# Designing a nanobody against a Vibrio chromosome segregation ATPase

The target is a chromosome segregation ATPase from Vibrio.

Target sequence: MCGRILLVLTLFIYSLEVYPSQVGNVKSIGEQIELIISSHTLVEDKSQALLGVDLNSNKIRDDVDEVLSQLAMSEVDKEFITRYIKYSFGILAYDFSKNMAESRTFANSIYEELAKVRHCYKQTGVDGKDLYDSINAINILIFNTYERIVAYFNYESYIDVLNTNDKIVYDC

Starting nanobody, numbered sequentially rather than by an antibody scheme: QLQLVESGGGLVQAGGSMRLSCAASGTSSLNNVGWHRQAPGKQRELVAKIILKYALYDDSVKGRFTISRDNTKNTVYLQMNSLKVEDTAVYYCAAKIALFSLEYYWGQGTQVTVSS

Predicted structure:
Amino acid sequence: MCGRILLVLTLFIYSLEVYPSQVGNVKSIGEQIELIISSHTLVEDKSQALLGVDLNSNKIRDDVDEVLSQLAMSEVDKEFITRYIKYSFGILAYDFSKNMAESRTFANSIYEELAKVRHCYKQTGVDGKDLYDSINAINILIFNTYERIVAYFNYESYIDVLNTNDKIVYDC
Amino acid sequence: QLQLVESGGGLVQAGGSMRLSCAASGTSSLNNVGWHRQAPGKQRELVAKIILKYALYDDSVKGRFTISRDNTKNTVYLQMNSLKVEDTAVYYCAAKIALFSLEYYWGQGTQVTVSS
């Protein structure tokens, strides 16, 4: 079932045929992010404000925008990675430590959107391990202070993975 | 895939101590791993978690429970001191393969019973 879905989208399969990572010319998104962080050339936003600095108001913290500008990725990768990052900042936009009913609604809504992005991105033919590693690297980049990690934990504590996954409708 | 096996549960008197173990296989490191518990008729709740080097605790267990990790044995421990009757539950080990993945892997659970 899963492997044949990509063949139904034959026009987009041609763009998948030029994956540099399969020929060893381009590192995965996750690998590129890890290299940028480990080079210590990025000035990470470590401010006390959860959202940090977003001067161009695109809902992406400026240090994360800087990383995005350095990534070598296809237009398809860019679309999905950017969407994933924007939804992930929703986790830092709400105070999940208060108002349990509202917090649960927002948390599961964010989780649903992130799950849709992951599912649809995988359907474009990106390697599953690379996808997994890339999402992990993105989260390390975004949740880079104790307070931001605690915010992610508070969000996560509201997620009902089994019940929510059963209700997701995937429209790729 | 990641498998988790809990051990160390049993019966203990209030005020006593008990140590739970969770052995993991199918991964080289545990950077997001913790303990949850579920009392009869209640929802499963977080007890303690390690995220990278940070240990986080539920308020009800702070000062009494300590979570620790032995990376050479790929094992996570929960030391439970000053046990109370309300600590009675099935204790579950839960982990993620990657630090921020959304998928949890769960152990089968181990019963802890605290008698008065």
């Amino acid at each position: 079932m899963c492997g044949r879905i990509l063949l139904v989208l034959t026009l987009f399969i041609y763009s998948l045929e030029v994956y540099p990572s399969q020929v060893g010319n381009v590192k995965s998104i996750g690998e590129q992010i890890e290299l940028i962080i480990s080079s210590h050339t990025l000035v990470e936003d470590k401010s006390q404000a959860l959202l940090g600095v977003d001067l161009n108001s695109n809902k992406i913290r400026d240090d994360v925008d800087e990383v995005l500008s350095q990534l070598a990725m296809s237009e398809v990768d860019k679309e999905f990675i950017t969407r994933y990052i924007k939804y992930s900042f929703g986790i830092l936009a709400y105070d999940f430590s208060k108002n349990m009913a509202e917090s649960r609604t927002f948390a599961n809504s964010i989780y649903e959107e992130l799950a849709k992005v992951r599912h649809c991105y995988k359907q474009t033919g990106v390697d599953g391990k690379d996808l997994y590693d890339s999402i992990n690297a993105i989260n390390i980049l975004i949740f880079n202070t104790y307070e931001r990690i605690v915010a992610y934990f508070n969000y996560e504590s509201y997620i009902d993975v089994l019940n929510t996954n059963d209700k997701i409708v995937y429209d790729c | 895939q990641l498998q988790l096996v809990e051990s160390g549960g049993g019966l203990v008197q209030a005020g006593g101590s008990m140590r739970l173990s969770c052995a993991a296989s199918g991964t080289s490191s545990l950077n997001n791993v913790g303990w949850h518990r579920q009392a009869p008729g209640k929802q499963r709740e977080l007890v303690a978690k390690i995220i990278l080097k940070y240990a986080l605790y539920d308020d009800s267990v702070k000062g009494r429970f300590t979570i620790s990790r032995d990376n050479t044995k790929n094992t996570v421990y929960l030391q439970m001191n000053s046990l109370k009757v309300e600590d009675t539950a099935v204790y579950y080990c839960a982990a993620k393969i990657a630090l921020f993945s959304l998928e949890y892997y769960w152990g089968q659970g181990t019963q802890v019973t605290v008698s008065s």

Every effect on binding described here is predicted from computed structures, and none has been checked by experiment.

## The CDR3 and CDR2 contacts

Problem: What does the swap I97Y, in CDR3, do to the starting design?

Solution: The predicted effect is neutral. The binder's I97 only grazes target Y132, whereas tyrosine rests against it. The fuller contact brings no clear benefit, so the starting design stays.

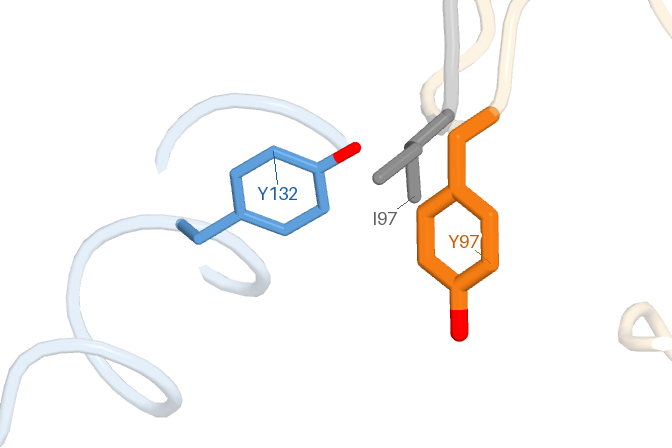
I97Y beside target Y132, with the old side chain in gray, the new one in orange and the target's residues in blue. The close-ups each come from a single predicted structure, whose polar contacts are dashed; a bond that most other predictions lack is treated as absent in the text.

Problem: F100I replaces a CDR3 ring with a smaller, branched side chain. How does this candidate fare?

Solution: Its predicted effect is positive, and it becomes the best design so far. F100 lies against target N139, F143 and Y152, with a backbone hydrogen bond to Y152. After the swap the pose shifts: I100 meets target I135, while the binder's L99 picks up N139 and the bond to Y152. Binder I51 also reaches target F153, so the benefit may come from the rearrangement as a whole.

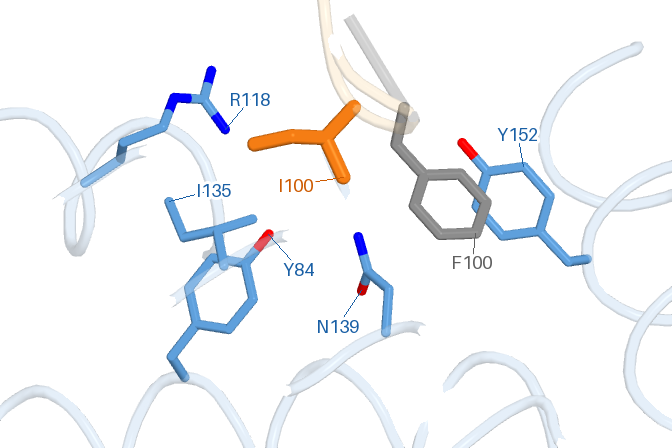
F100I near target I135, N139 and Y152, with the old binder laid onto the new pose.

Problem: What follows when L56F puts a ring into CDR2?

Solution: The predicted effect is positive, and F56 is carried forward with I100. Leucine touches target Y146 and F153, whereas phenylalanine covers I149, V150 and F153. Its broad face probably suits this hydrophobic stretch of helix. Binder L102 and Y104 also gain contacts with target A115 and V161, respectively.

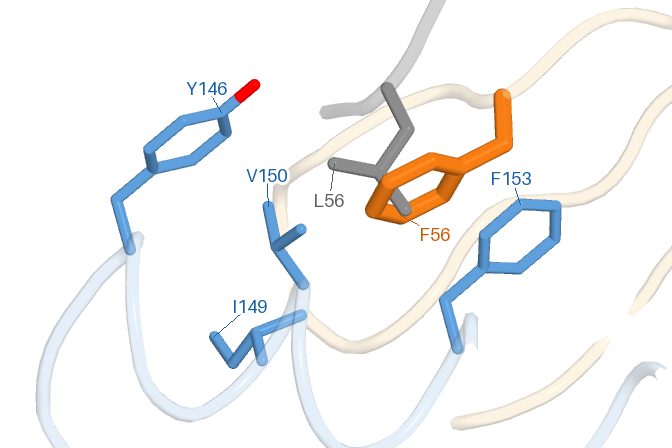
L56F with target Y146, I149, V150 and F153.

## Around target E156 and Y132

Problem: N32V exchanges a CDR1 amide for a nonpolar group of similar size. Does it matter?

Solution: Yes, the predicted effect is strongly negative. N32 hydrogen-bonds to target E156, while valine finds no lasting partner. The pose shifts, and the binder also loses K49's salt bridge to E156 and L46's contact with target F153. The amide seems to help position this whole region, and it stays.

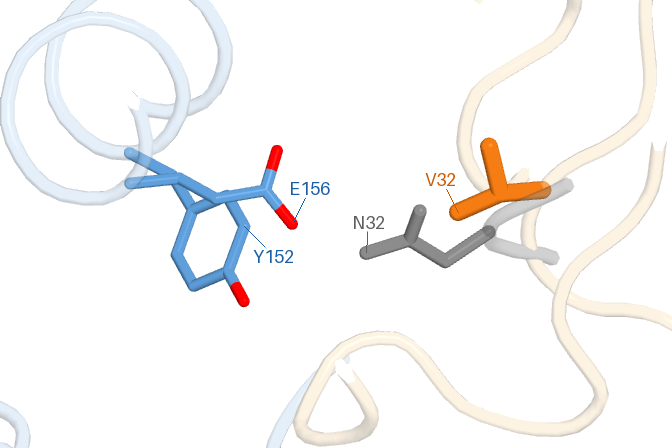
N32V beside target Y152 and E156.

Problem: How does CDR3 respond to a longer, polar side chain in A98Q?

Solution: The candidate is dropped, with a large negative predicted effect. Alanine sits against target N136, whereas glutamine lies on Y132 and I135. Binder I97 gains a backbone hydrogen bond to target Y132, but L99 loses its own to target N136. A small residue may let the loop settle more favorably against the helix.

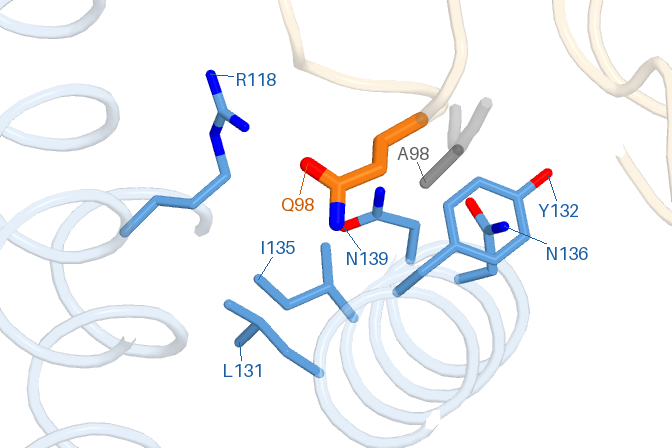
A98Q among target residues including Y132, I135 and N136.

Problem: I97V trims one carbon from a CDR3 side chain. What is the result?

Solution: The predicted effect is negative, so isoleucine remains. In the best design so far, I97 rests on target Y132, and valine does too. The contacts do not explain the difference.

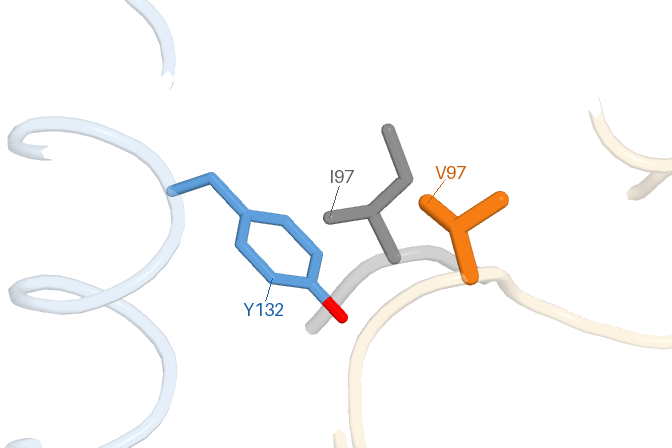
I97V next to target Y132.

Problem: What happens when K49I turns a charged CDR2 residue hydrophobic?

Solution: A strongly negative effect is predicted, and lysine is retained. K49 both leans on target F153 and forms a salt bridge with E156. Isoleucine keeps F153 and adds target I149, but cannot pair with the acid. The pose moves and binder N32 loses its bond to E156, suggesting that these polar contacts support each other.

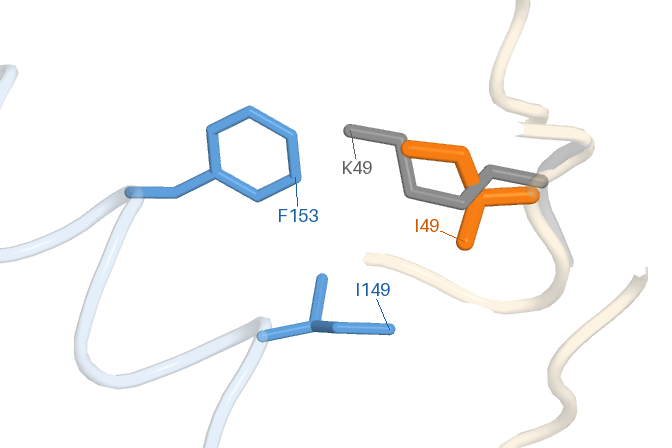
K49I by target I149 and F153, with the old binder superimposed on the new pose.

Problem: L99T places a short, hydroxyl-bearing residue in CDR3. How does it compare?

Solution: Its predicted effect is strongly negative, and L99 stays. Leucine contacts target N139 and F143, with backbone hydrogen bonds to N136 and Y152. Threonine instead sits on target Y132 in a shifted pose, and binder I100 comes away from N139 and Y152. The cost may lie in this particular rearrangement more than in the loss of leucine itself.

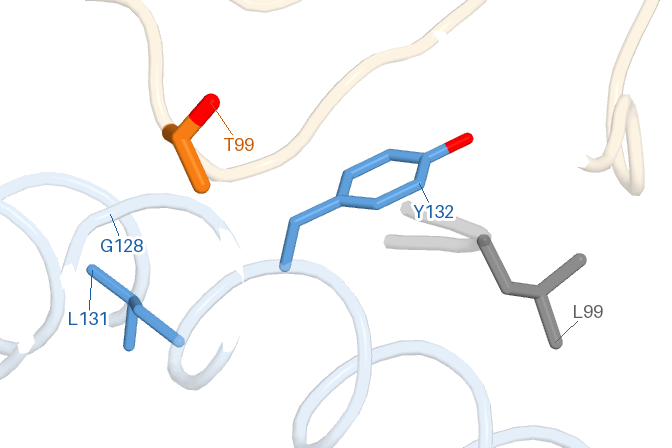
L99T near target G128, L131 and Y132, with the old binder laid onto the new pose.

## The CDR2 face and the CDR1 edge

Problem: F56Y adds a hydroxyl to a CDR2 ring. What does that do?

Solution: The predicted effect is strongly negative, so phenylalanine is kept. F56 covers target I149, V150 and F153, but the tyrosine candidate cannot be placed reliably on the target. Burying a hydroxyl in that nonpolar patch could be costly, though this is conjecture without a dependable structure.

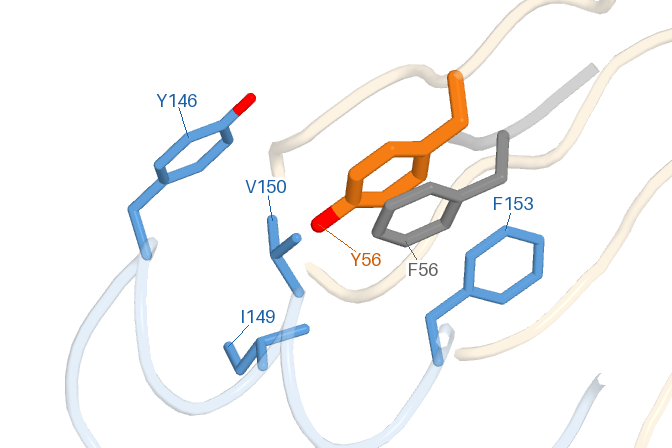
F56Y with target Y146, I149, V150 and F153.

Problem: What comes of N31R, which brings a long, positively charged side chain to CDR1?

Solution: Here the predicted effect is negative, and the swap is discarded. N31's hydrogen bond to target N136 gives way to arginine lying along N136 and I140, and binder Y104 loses target V161. Arginine's bulk, or a charge that finds no salt bridge, may be responsible.

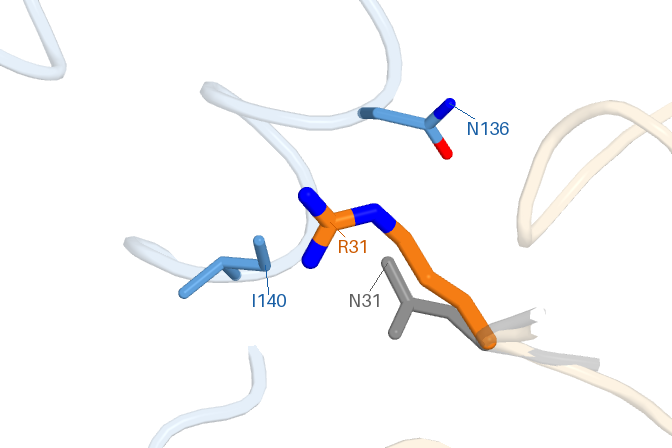
N31R beside target N136 and I140.

Problem: Also in CDR1, S29L makes a small polar residue larger and hydrophobic. Which way does the prediction go?

Solution: The predicted effect is negative, leaving serine in place. S29 just brushes target N136, and leucine makes no consistent contact. The pose shifts and binder F56 parts from target F153, so the harm is probably indirect.

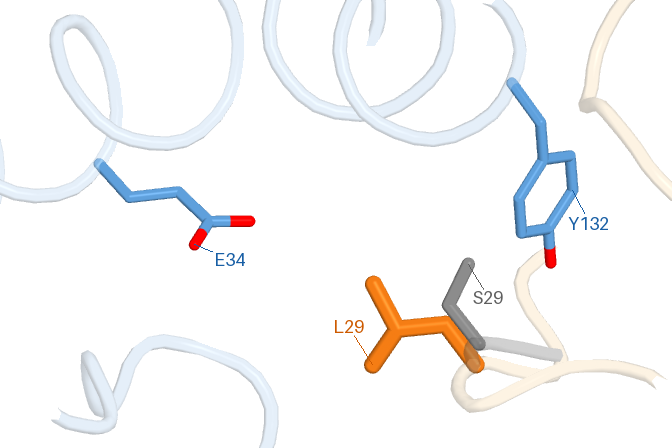
S29L with target E34 and Y132, the old binder overlaid on the new pose.

Problem: How does the design fare when Y54V shrinks an aromatic residue in CDR2?

Solution: The predicted effect is positive, and V54 joins F56 and I100 in the best design so far. Valine touches target Y146 and I149, just as tyrosine does. Meanwhile, binder L52 gains target F143 and L102 forms a backbone hydrogen bond to target Y111, although Y104 leaves target V161. The compact side chain may allow a better fit elsewhere.

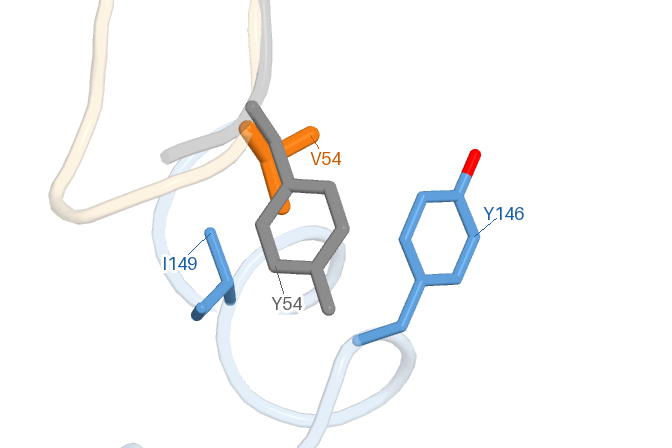
Y54V against target Y146 and I149.

Problem: Nearby, I51Y introduces an aromatic residue into CDR2. What is the outcome?

Solution: A large negative effect is predicted, so I51 remains. Isoleucine nestles among target I149, Y152 and F153, while tyrosine yields no trustworthy binding arrangement. The site plausibly lacks room for a long ring with a polar tip.

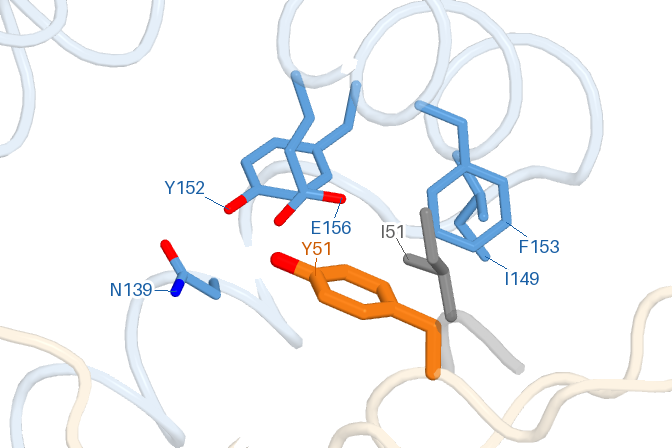
I51Y among target residues including I149, Y152 and F153.

Problem: Does enlarging another CDR2 residue, through A55I, change the prediction?

Solution: The predicted effect is neutral, and the swap is not adopted. Neither side chain engages the target steadily, which probably explains the indifference. Binder L52 loses its contact with target F143 at no evident cost.

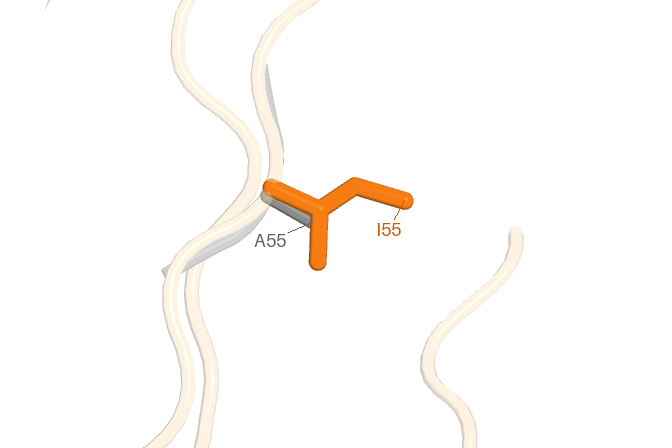
A55I, with no target residue close enough to be drawn.

## Along the target helix at N136 and N139

Problem: What if N31L gives CDR1 an uncharged, hydrophobic side chain?

Solution: Predicted binding is essentially unchanged, and asparagine stays. Leucine trades the hydrogen bond to target N136 for packing against N136 and I140, while binder A98 gains target Y132. The bond therefore looks replaceable, and its loss alone is unlikely to explain the arginine result.

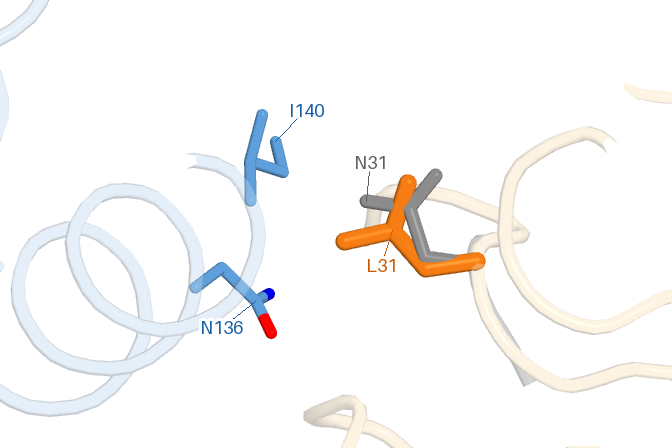
N31L beside target N136 and I140.

Problem: L99D puts a negative charge into CDR3. How does this candidate compare with the best design so far?

Solution: The predicted effect is about neutral, so leucine is kept. L99 contacts target N139, F143 and Y152, with a backbone bond to Y152. In a shifted pose, aspartate merely skims target R118, G128, Y132 and I135, and binder I100 loses Y152. The contacts do not explain why this is tolerated when threonine, tried before Y54V, is not.

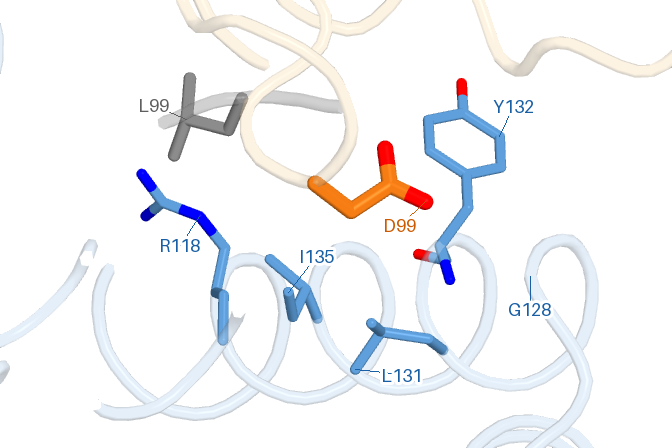
L99D near target R118, G128, Y132 and I135, with the old binder laid onto the new pose.

## The whole interface

The best design overall combines F100I, L56F and Y54V. Their joint predicted effect relative to the start is strongly positive, and the interface is modelled with confidence.

Final sequence: QLQLVESGGGLVQAGGSMRLSCAASGTSSLNNVGWHRQAPGKQRELVAKIILKVAFYDDSVKGRFTISRDNTKNTVYLQMNSLKVEDTAVYYCAAKIALISLEYYWGQGTQVTVSS

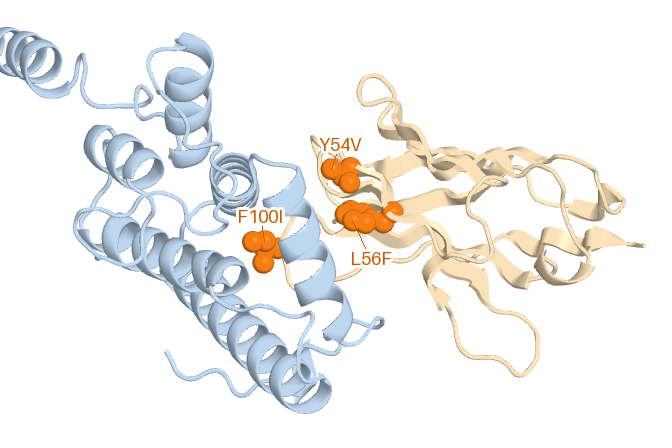
The final complex, with the target in pale blue, the binder in pale orange and the side chains that differ from the start as orange spheres.

The predictions favor a closely fitted hydrophobic CDR2 over target Y146, I149, V150, Y152 and F153. That means isoleucine at binder position 51, compact valine at 54 and phenylalanine at 56, with framework L46 also touching F153. Tyrosine does less well at each of these CDR2 positions. Beside this patch, target E156 is best met by polar partners: a hydrogen bond from binder N32 and salt bridges from K49 and K96.

In CDR3, the predictions favor isoleucine over valine at 97, small alanine over glutamine at 98, and isoleucine over phenylalanine at 100. In the final model, binder L99 and I100 share target N139, F143 and Y152, although position 99 follows no simple rule. Binder L102 rests on target Y111 and A115, and E103 pairs with target R118.

The predictions argue against hydrophobic replacements for binder N32 and K49, and against leucine at 29, arginine at 31 and threonine at 99. Overall, they favor sizing each nonpolar side chain to its site while preserving the polar contacts around target E156.